# Designing a nanobody against a bacterial monooxygenase

The target is antibiotic biosynthesis monooxygenase from Phycisphaerales bacterium.

Target sequence: MPAAFDFMAPSVSLHLRIRLAPGRRDDFFAFLREAIPFYESPGGIRIELLANSADDHRFIEVVHYATERAYELDQKRVSDDPTMKQFLARWRSFLAEPPIVETYRRHTT

Starting nanobody, numbered sequentially rather than by an antibody scheme: QVQLQESGGGLVQAGGSLRLSCAASGNTSSTDRMGWYRQAPGKEREFVAAISIRGGTDYADSVKGRFTISRDNAKNTVYLQMNSLKPEDTAVYYCASGLGFYWGQGTQVTVSS

Modelled complex:
């Protein structure tokens, strides 16, 4: 089973809705293969990439956090870690426009 | 897109206080964590303080005990209360959200000795 569909439900999910600049798809995928191990390295973080079925330059990168604490620590890493800042600067360079960034939490029905 | 507008900067004497505000408007879906960074002339932008929508706060060591971040979720506004100001606090202060992808224009804070 993929870890994203494991029996542990994430507490927080971050959605990064993006559109890639023309001609940058392959470089973006190569970048993600390098970056995702770093993004996931603290533990409690799992990333998946959803491709838009009609537009091959549109994606949602979904970042799942096992716990609220994992989310808060990663937000601090975004603020303070020079390596994370470098990865995010490279990530931004592939985008045709600023990402739409949304945070979701589990809701009961 | 979210728009971030800072206000409240100005000139203040050392030891004084100042309160910054950052109002978020437009697409506010990215305002779960909001914060303040600052940049002095010739220096890199540095983290100051952040607050999450659930109230968790983080502070740089250089401002702990002097600065307090708070937010009014109904107004989508964060505040930075700056007390016991020092000349080294002089900088342009920027509001940020969306994992640092959204920034305001900045507001100048100048602390004279």
């Amino acid at each position: 089973m993929p870890a994203a569909f494991d029996f542990m439900a994430p507490s927080v999910s971050l959605h990064l809705r993006i559109r890639l600049a023309p001609g940058r798809r392959d470089d973006f995928f190569a970048f993600l293969r390098e970056a995702i191990p770093f993004y996931e390295s603290p533990g409690g973080i799992r990333i998946e990439l959803l491709a838009n079925s009609a537009d091959d330059h549109r994606f949602i990168e979904v970042v799942h956090y096992a716990t609220e604490r994992a989310y808060e620590l990663d937000q601090k890493r975004v603020s303070d870690d020079p390596t994370m800042k470098q990865f995010l600067a490279r990530w931004r360079s592939f985008l045709a426009e600023p990402p739409i960034v949304e945070t979701y939490r589990r809701h009961t029905t | 897109q979210v728009q971030l507008q800072e206000s409240g900067g100005g000139l203040v004497q050392a030891g004084g206080s100042l309160r910054l505000s950052c109002a978020a408007s437009g697409n506010t879906s990215s305002t779960d964590r909001m914060g303040w960074y600052r940049q002095a002339p010739g220096k890199e932008r540095e983290f100051v303080a952040a607050i999450s929508i659930r109230g968790g706060t983080d502070y740089a060591d250089s401002v702990k005990g002097r600065f307090t971040i708070s937010r009014d979720n109904a107004k989508n506004t964060v505040y930075l209360q700056m007390n016991s100001l020092k000349p080294e606090d002089t900088a342009v202060y920027y509001c940020a959200s969306g994992l640092g992808f959204y920034w305001g224009q900045g507001t100048q804070v100048t602390v004279s000795s």

However plausible they look, all structures and binding effects here are computed, not measured.

## CDR1, CDR3 and the target's strands

Q: If p.Asp32Asn were the only difference from the starting design, would predicted binding remain the same?

A: No, it would fall sharply. The binder's Asp32, in CDR1, hydrogen-bonds to target Tyr71, rests against Thr103 and forms a salt bridge with Arg105. Asparagine keeps the shape but drops the charge, and no reliable pose emerges. The charge probably matters here because the binder's Arg54 lies close to the equally positive Arg105.

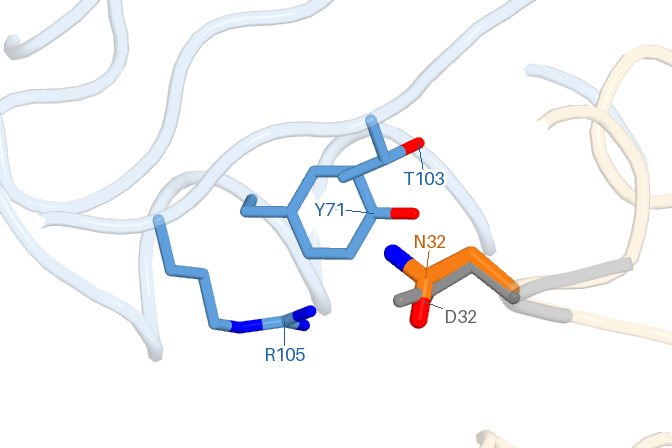
The p.Asp32Asn change, overlaid on the earlier pose near Tyr71, Thr103 and Arg105, with the old side chain gray, the new one orange and target residues blue. Throughout, dashed lines are the polar contacts of just the one model drawn; the description keeps to bonds found in a majority of the models.

Q: Does p.Ser29Arg/p.Arg33Lys/p.Tyr102Trp disrupt the binder's predicted association with the target?

A: Yes, severely. In CDR1, Ser29 hydrogen-bonds to target Glu102 and Arg33 to target Ser79, while CDR3's Tyr102 bonds to the backbone of target Pro99. The variant cannot be placed with confidence, and any of the changes could be responsible.

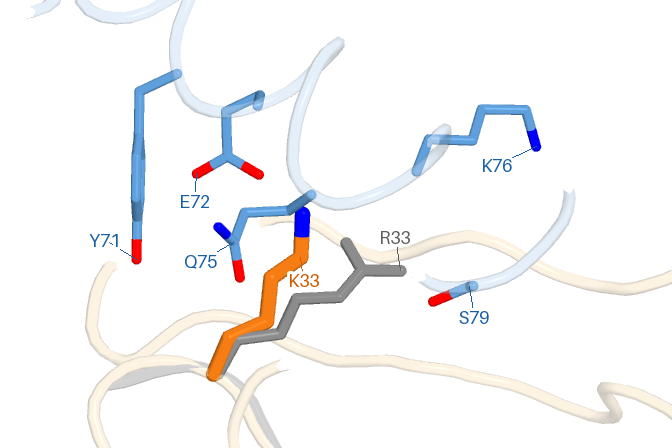
The p.Arg33Lys change, overlaid on the earlier pose near target Gln75 and Ser79.

Q: Is p.Gly98Arg/p.Leu99Phe/p.Gly100Leu neutral as far as predicted binding goes?

A: No, it's highly detrimental. The binder's Leu99 nestles among target Leu14, Leu16, Val78 and Val101, flanked by CDR3 glycines that only graze the target. Enlarging all three may overcrowd this hydrophobic patch, though the pose is too uncertain to tell.

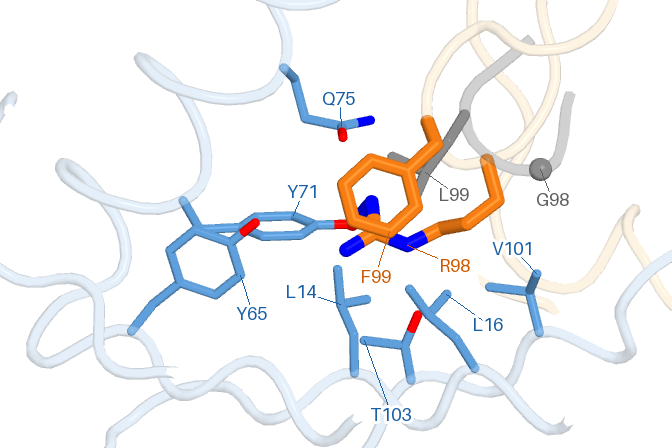
The p.Leu99Phe and p.Gly98Arg changes near target Leu14, Leu16 and Val101.

Q: Might you tell me whether p.Ser29Asp/p.Arg33Tyr/p.Asp58Asn makes this a weaker binder in the model?

A: Yes, a much weaker one, with no dependable pose. The binder's Ser29 becomes an acid beside target Glu102, and its Arg33 gives up the side chain that reaches Gln75 and Ser79. CDR2's Asp58 only brushes target Lys76 at this stage. The effects cannot be separated.

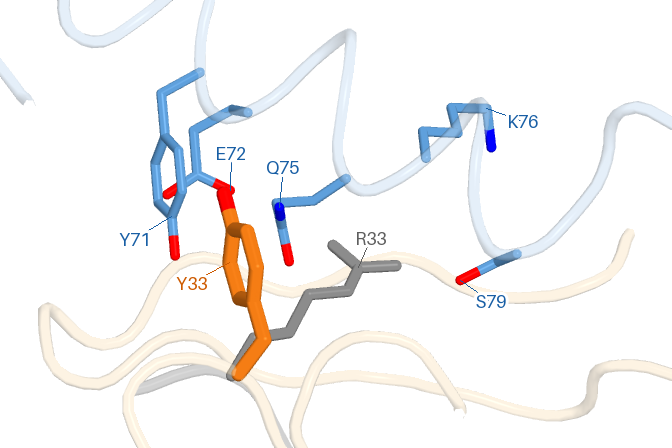
The p.Arg33Tyr change, overlaid on the earlier pose near target Gln75, Lys76 and Ser79.

Q: Does p.Ser29Gly improve predicted binding, or is it a liability?

A: It improves binding in the model, and this design becomes the running best. Glycine surrenders the hydrogen bond to target Glu102 and only skims that strand, but the binder's Tyr102 gains a bond to the backbone of target Val101. A smaller, more flexible residue may let the loops settle better.

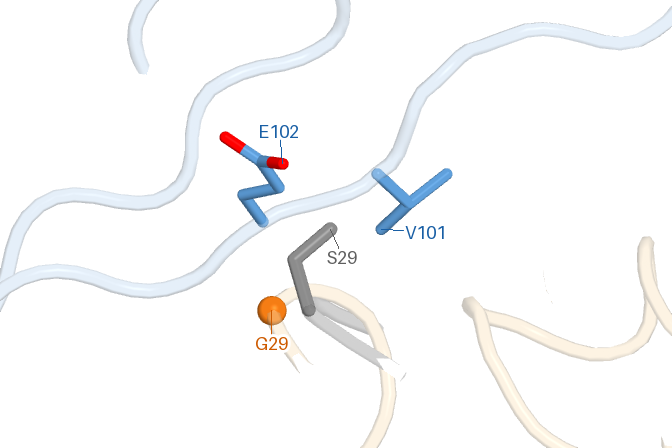
The p.Ser29Gly change beside target Val101 and Glu102.

Q: If p.Gly29Ser/p.Asp32Asn/p.Phe101Tyr were all that differed from the running best, would predicted binding hold steady?

A: No, it would drop steeply, leaving no trustworthy pose. This design undoes the glycine, removes the charge facing target Arg105 and adds a hydroxyl to the CDR3 ring beside target Trp91. Since p.Asp32Asn was damaging alone, it is a likely contributor.

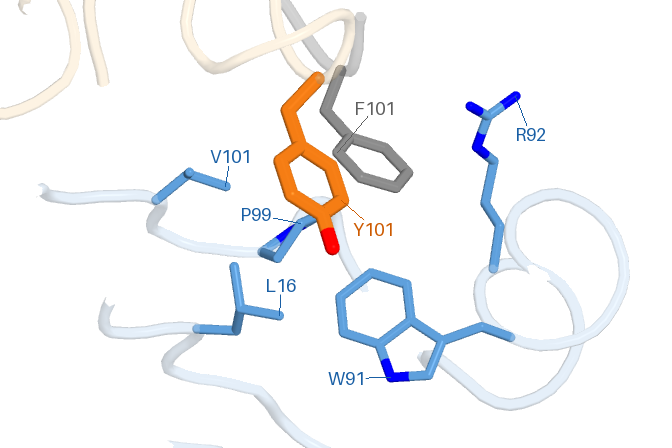
The p.Phe101Tyr change, overlaid on the earlier pose near target Trp91, Arg92 and Pro99.

## The binder's loops and the target's helices

Q: Does p.Arg54Phe disrupt the modelled association?

A: Yes, association is predicted to suffer. CDR2's Arg54 forms a salt bridge with target Glu68, despite the like charge of nearby Arg105. Phenylalanine touches both but cannot pair charges, and the binder's Leu99 loses contact with target Val101. In this setting, the ring seems not to repay those losses.

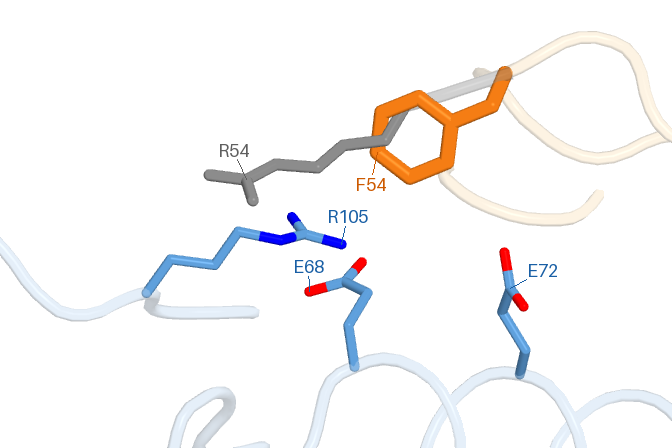
The p.Arg54Phe change near target Glu68, Glu72 and Arg105.

Q: Is p.Asp32Asn/p.Gly100Leu/p.Tyr102Phe a neutral change for predicted binding?

A: No, it's very harmful, and the binder finds no convincing position. Besides neutralizing Asp32, it adds bulk at binder position 100, which had no steady contact, and removes the Tyr102 hydroxyl. That tyrosine had bonded to the backbone of target Pro99 and Val101. Losing Asp32 could suffice, so little is learned about the CDR3 changes.

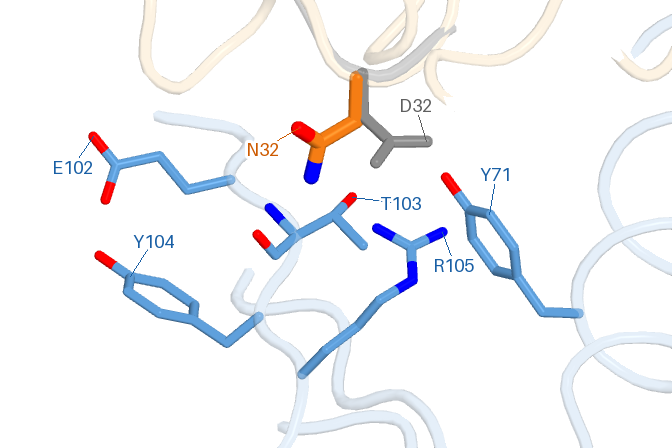
The p.Asp32Asn change, overlaid on the earlier pose near target Tyr71, Thr103 and Arg105.

Q: I was wondering, is p.Phe101Tyr expected to make this a weaker binder?

A: Yes, a weaker binder is predicted. The binder's Phe101 lies against target Trp91, Arg92 and Pro99, and tyrosine loses the Trp91 contact. In this pose, the hydroxyl may keep the ring from seating fully.

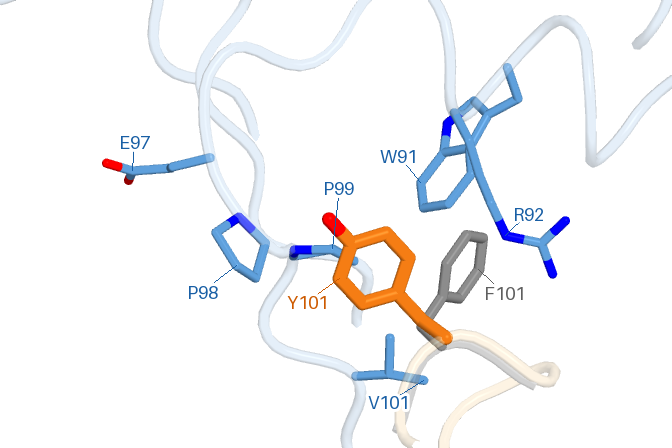
The p.Phe101Tyr change near target Trp91, Arg92 and Pro99.

Q: Does p.Arg33Tyr help computed binding, or is it a liability?

A: It's a major predicted liability. The binder's Arg33 stretches along target Gln75 and hydrogen-bonds to Ser79, whereas the tyrosine variant has no reliable pose. A rigid ring probably cannot copy arginine's flexible reach across this helix.

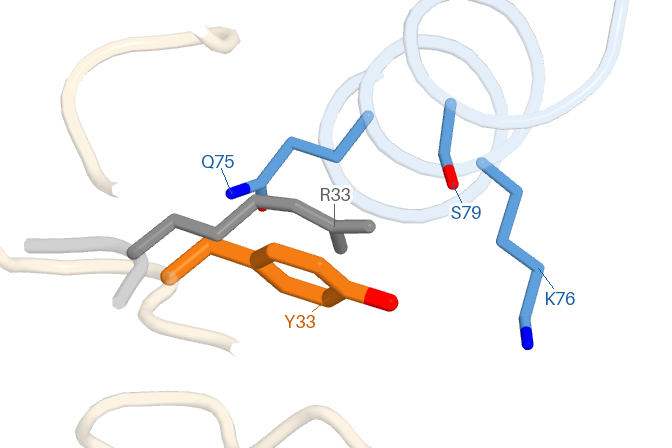
The p.Arg33Tyr change near target Gln75, Lys76 and Ser79.

Q: If only p.Asp58Ser/p.Tyr102Arg set a design apart from the running best, would predicted binding stay the same?

A: No, it would decrease greatly. The binder's Asp58 now forms a salt bridge with target Lys76, which serine barely reaches. Arginine at binder position 102 loses the bonds to the target backbone and merely brushes Pro99. Either loss could matter.

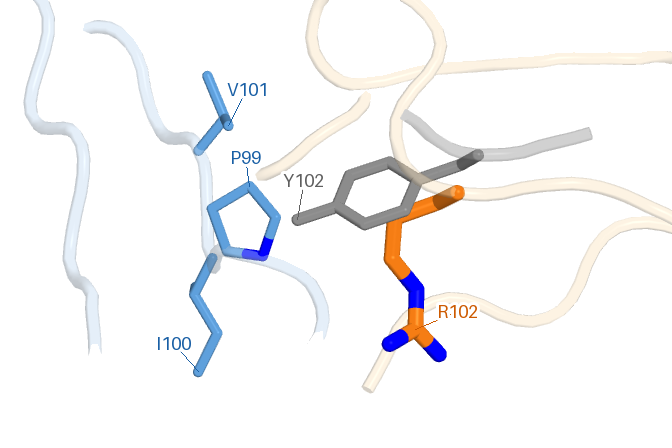
The p.Tyr102Arg change beside target Pro99, Ile100 and Val101.

## Around the target's Val101 and Arg105

Q: Does p.Asp32Ala/p.Gly56Leu disrupt association in the model?

A: Yes, badly, and no credible pose remains. Alanine can reproduce neither Asp32's hydrogen bond to target Tyr71 nor its salt bridge with Arg105. Leucine also adds bulk where CDR2's Gly56 grazes target Glu72, so the blame may be shared.

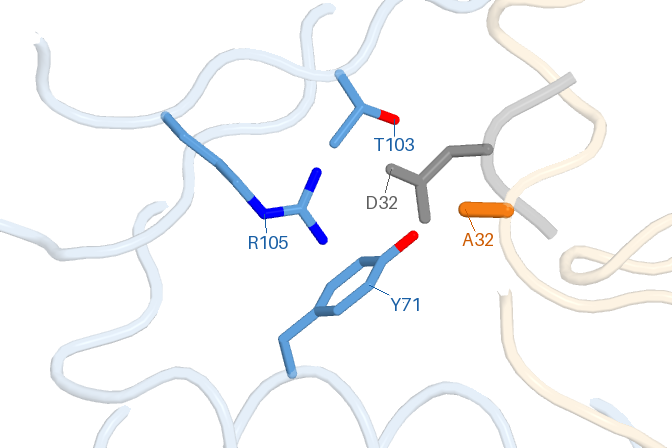
The p.Asp32Ala change near target Tyr71, Thr103 and Arg105.

Q: Is p.Ser30Val/p.Arg54Thr/p.Asp58Asn neutral for expected binding?

A: No, it's strongly detrimental in the model. The binder's Ser30 hydrogen-bonds to the backbone of target Val101, and its Arg54 and Asp58 pair with target Glu68 and Lys76. Removing the hydroxyl and both charges leaves the pose unresolved, with no single culprit identified.

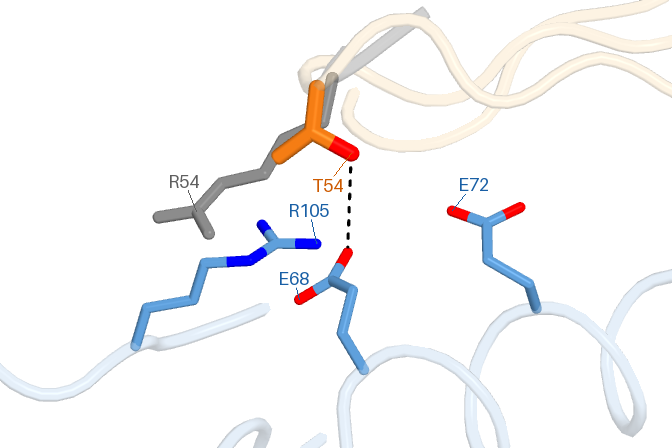
The p.Arg54Thr change near target Glu68, Glu72 and Arg105.

Q: Could you tell me whether p.Ser30Leu/p.Gly98Thr weakens the predicted binding?

A: Yes, it weakens it considerably. The binder's Ser30 and Gly98 both adjoin target Val101, one bonding to its backbone and the other just touching it. Larger residues may not fit so close to the strand, although no firm pose is available to confirm this.

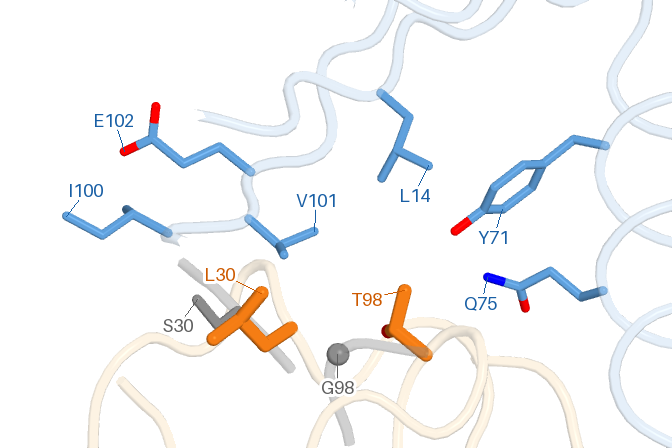
The p.Ser30Leu and p.Gly98Thr changes around target Val101.

Q: Does p.Phe101Leu improve modelled binding, or count against it?

A: It counts against predicted binding. Leucine touches target Trp91, Arg92 and Pro99 just as phenylalanine does, so the contacts don't explain the decline. A flat ring may simply fill this surface better.

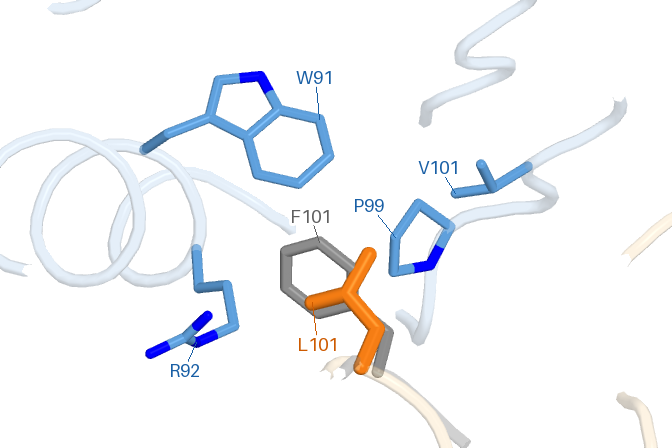
The p.Phe101Leu change near target Trp91, Arg92 and Pro99.

Q: If p.Asp32Asn/p.Arg54Phe were the sole departure from the running best, would predicted binding remain the same?

A: No, it would increase, and this design becomes the running best. The pose shifts. The binder's Phe54 now spreads over target Val12, Glu68, Tyr71, Thr103 and Arg105, while its Asn32 touches Val101 and hydrogen-bonds to Thr103. Binder Ile53 and Thr57 gain contacts with target Thr103 and Lys76, respectively, though Leu99 leaves target Val78 and Val101, and Ser30 loses its bond.

Each change hurt when tried alone. Perhaps Asp32 and Arg54 balance each other's charge around target Arg105, and replacing both frees the binder to settle into a more hydrophobic fit.

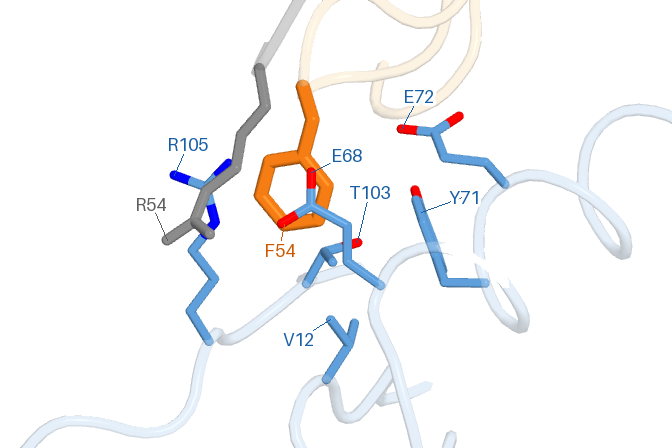
The p.Arg54Phe change among target Val12, Glu68, Tyr71, Thr103 and Arg105.

## The target's proline loop and Lys76 helix

Q: Does p.Gly100Leu/p.Phe101Tyr/p.Tyr102Phe disrupt the predicted association?

A: No, association is promoted in the model, making this the running best. The binder's Leu100 reaches target Val78, and its Leu99 gains Leu16 and Leu88, while its Arg33 loses a contact with Val78. Binder Tyr101 keeps its predecessor's contacts with target Arg92, Leu95, Pro98 and Pro99, and Phe102 stays against Pro98.

All three changes appeared in poorer designs before the pose shifted. Now binder position 101 already sits away from target Trp91, and position 102 has no hydrogen bonds to lose. That may explain the reversal, but no change can be credited individually.

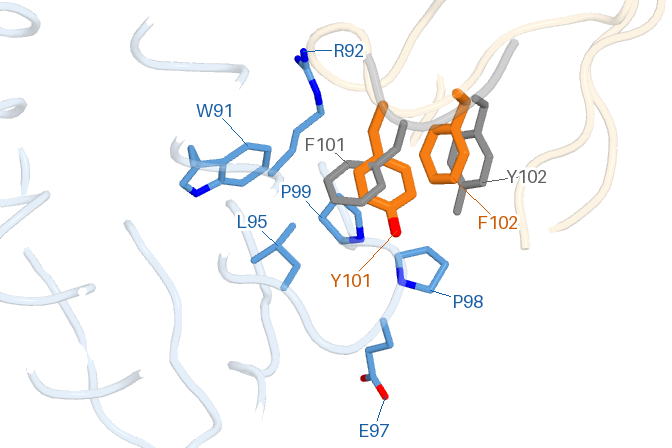
The p.Phe101Tyr and p.Tyr102Phe changes near target Arg92, Leu95, Pro98 and Pro99.

Q: Is p.Ile53Phe/p.Tyr101His/p.Phe102Val neutral where predicted binding is concerned?

A: No, it's very detrimental, and the pose becomes uncertain. CDR2's Ile53 grows bulkier against target Thr103, while both CDR3 rings beside target Pro98 give way to smaller side chains. Crowding, lost aromatic surface or both could be at fault.

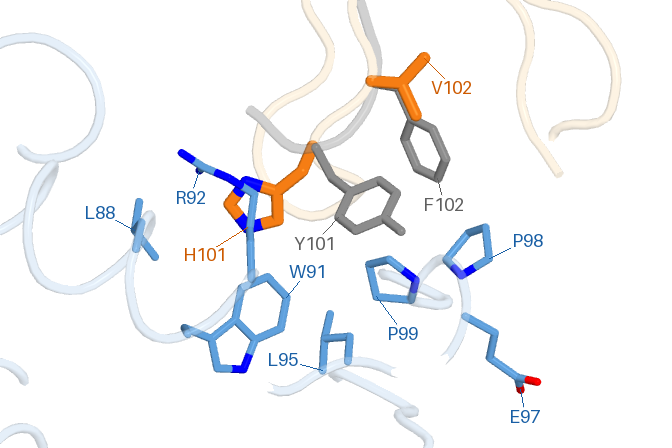
The p.Tyr101His and p.Phe102Val changes, overlaid on the earlier pose near target Leu95, Pro98 and Pro99.

Q: Might you tell me if p.Asp58Asn is predicted to make this a weaker binder?

A: Yes, far weaker in the model. The binder's Asp58 forms a salt bridge with target Lys76 and hydrogen-bonds to Ser79. Asparagine should ease repulsion from target Asp80, yet no confident placement results, suggesting that the salt bridge is worth more.

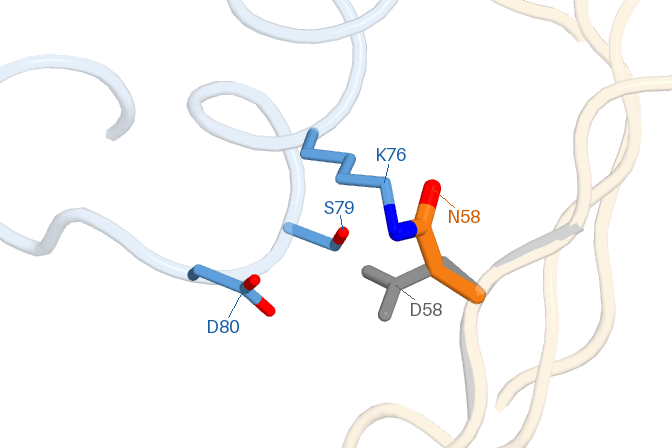
The p.Asp58Asn change, overlaid on the earlier pose near target Lys76, Ser79 and Asp80.

## What this target wants

The best design overall carries p.Ser29Gly/p.Asp32Asn/p.Arg54Phe/p.Gly100Leu/p.Phe101Tyr/p.Tyr102Phe. It is predicted to bind far better than the start, with a confidently modelled interface.

Final sequence: QVQLQESGGGLVQAGGSLRLSCAASGNTGSTNRMGWYRQAPGKEREFVAAISIFGGTDYADSVKGRFTISRDNAKNTVYLQMNSLKPEDTAVYYCASGLLYFWGQGTQVTVSS

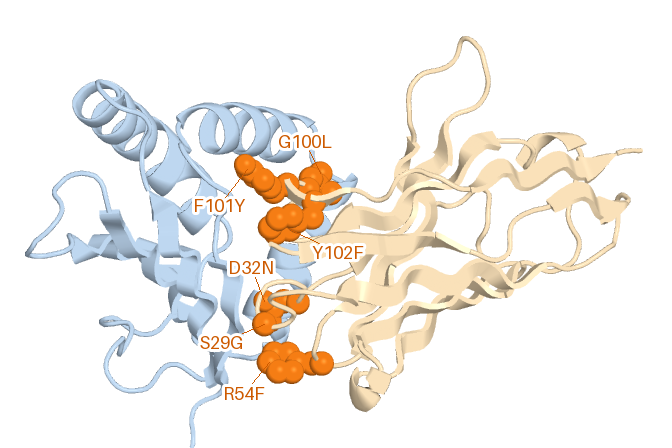
The final complex, with the target pale blue, the binder pale orange and side chains that differ from the start as orange spheres.

The predictions favor a hydrophobic CDR3. Leucines at binder positions 99 and 100 cover target Leu16, Val78, Leu88 and Trp91, and aromatic rings at 101 and 102 meet the loop around target Pro98.

Along the target's strand, they favor glycine at binder position 29 and small polar residues at 30 and 32, both of which bond to the backbone of target Val101 in the final model. Binder Asn32 is favored together with Phe54, whose ring lies by target Tyr71 and Arg105. On the target's helix, binder Arg33 serves Gln75 and Ser79, and Asp58 pairs with Lys76.

The predictions argue against changing binder position 32 or 54 without the other, putting tyrosine at 33, neutralizing 58 or shrinking the ring at 101. Designs with added bulk at 30 or 98 also fared poorly, though those changes were never tried alone.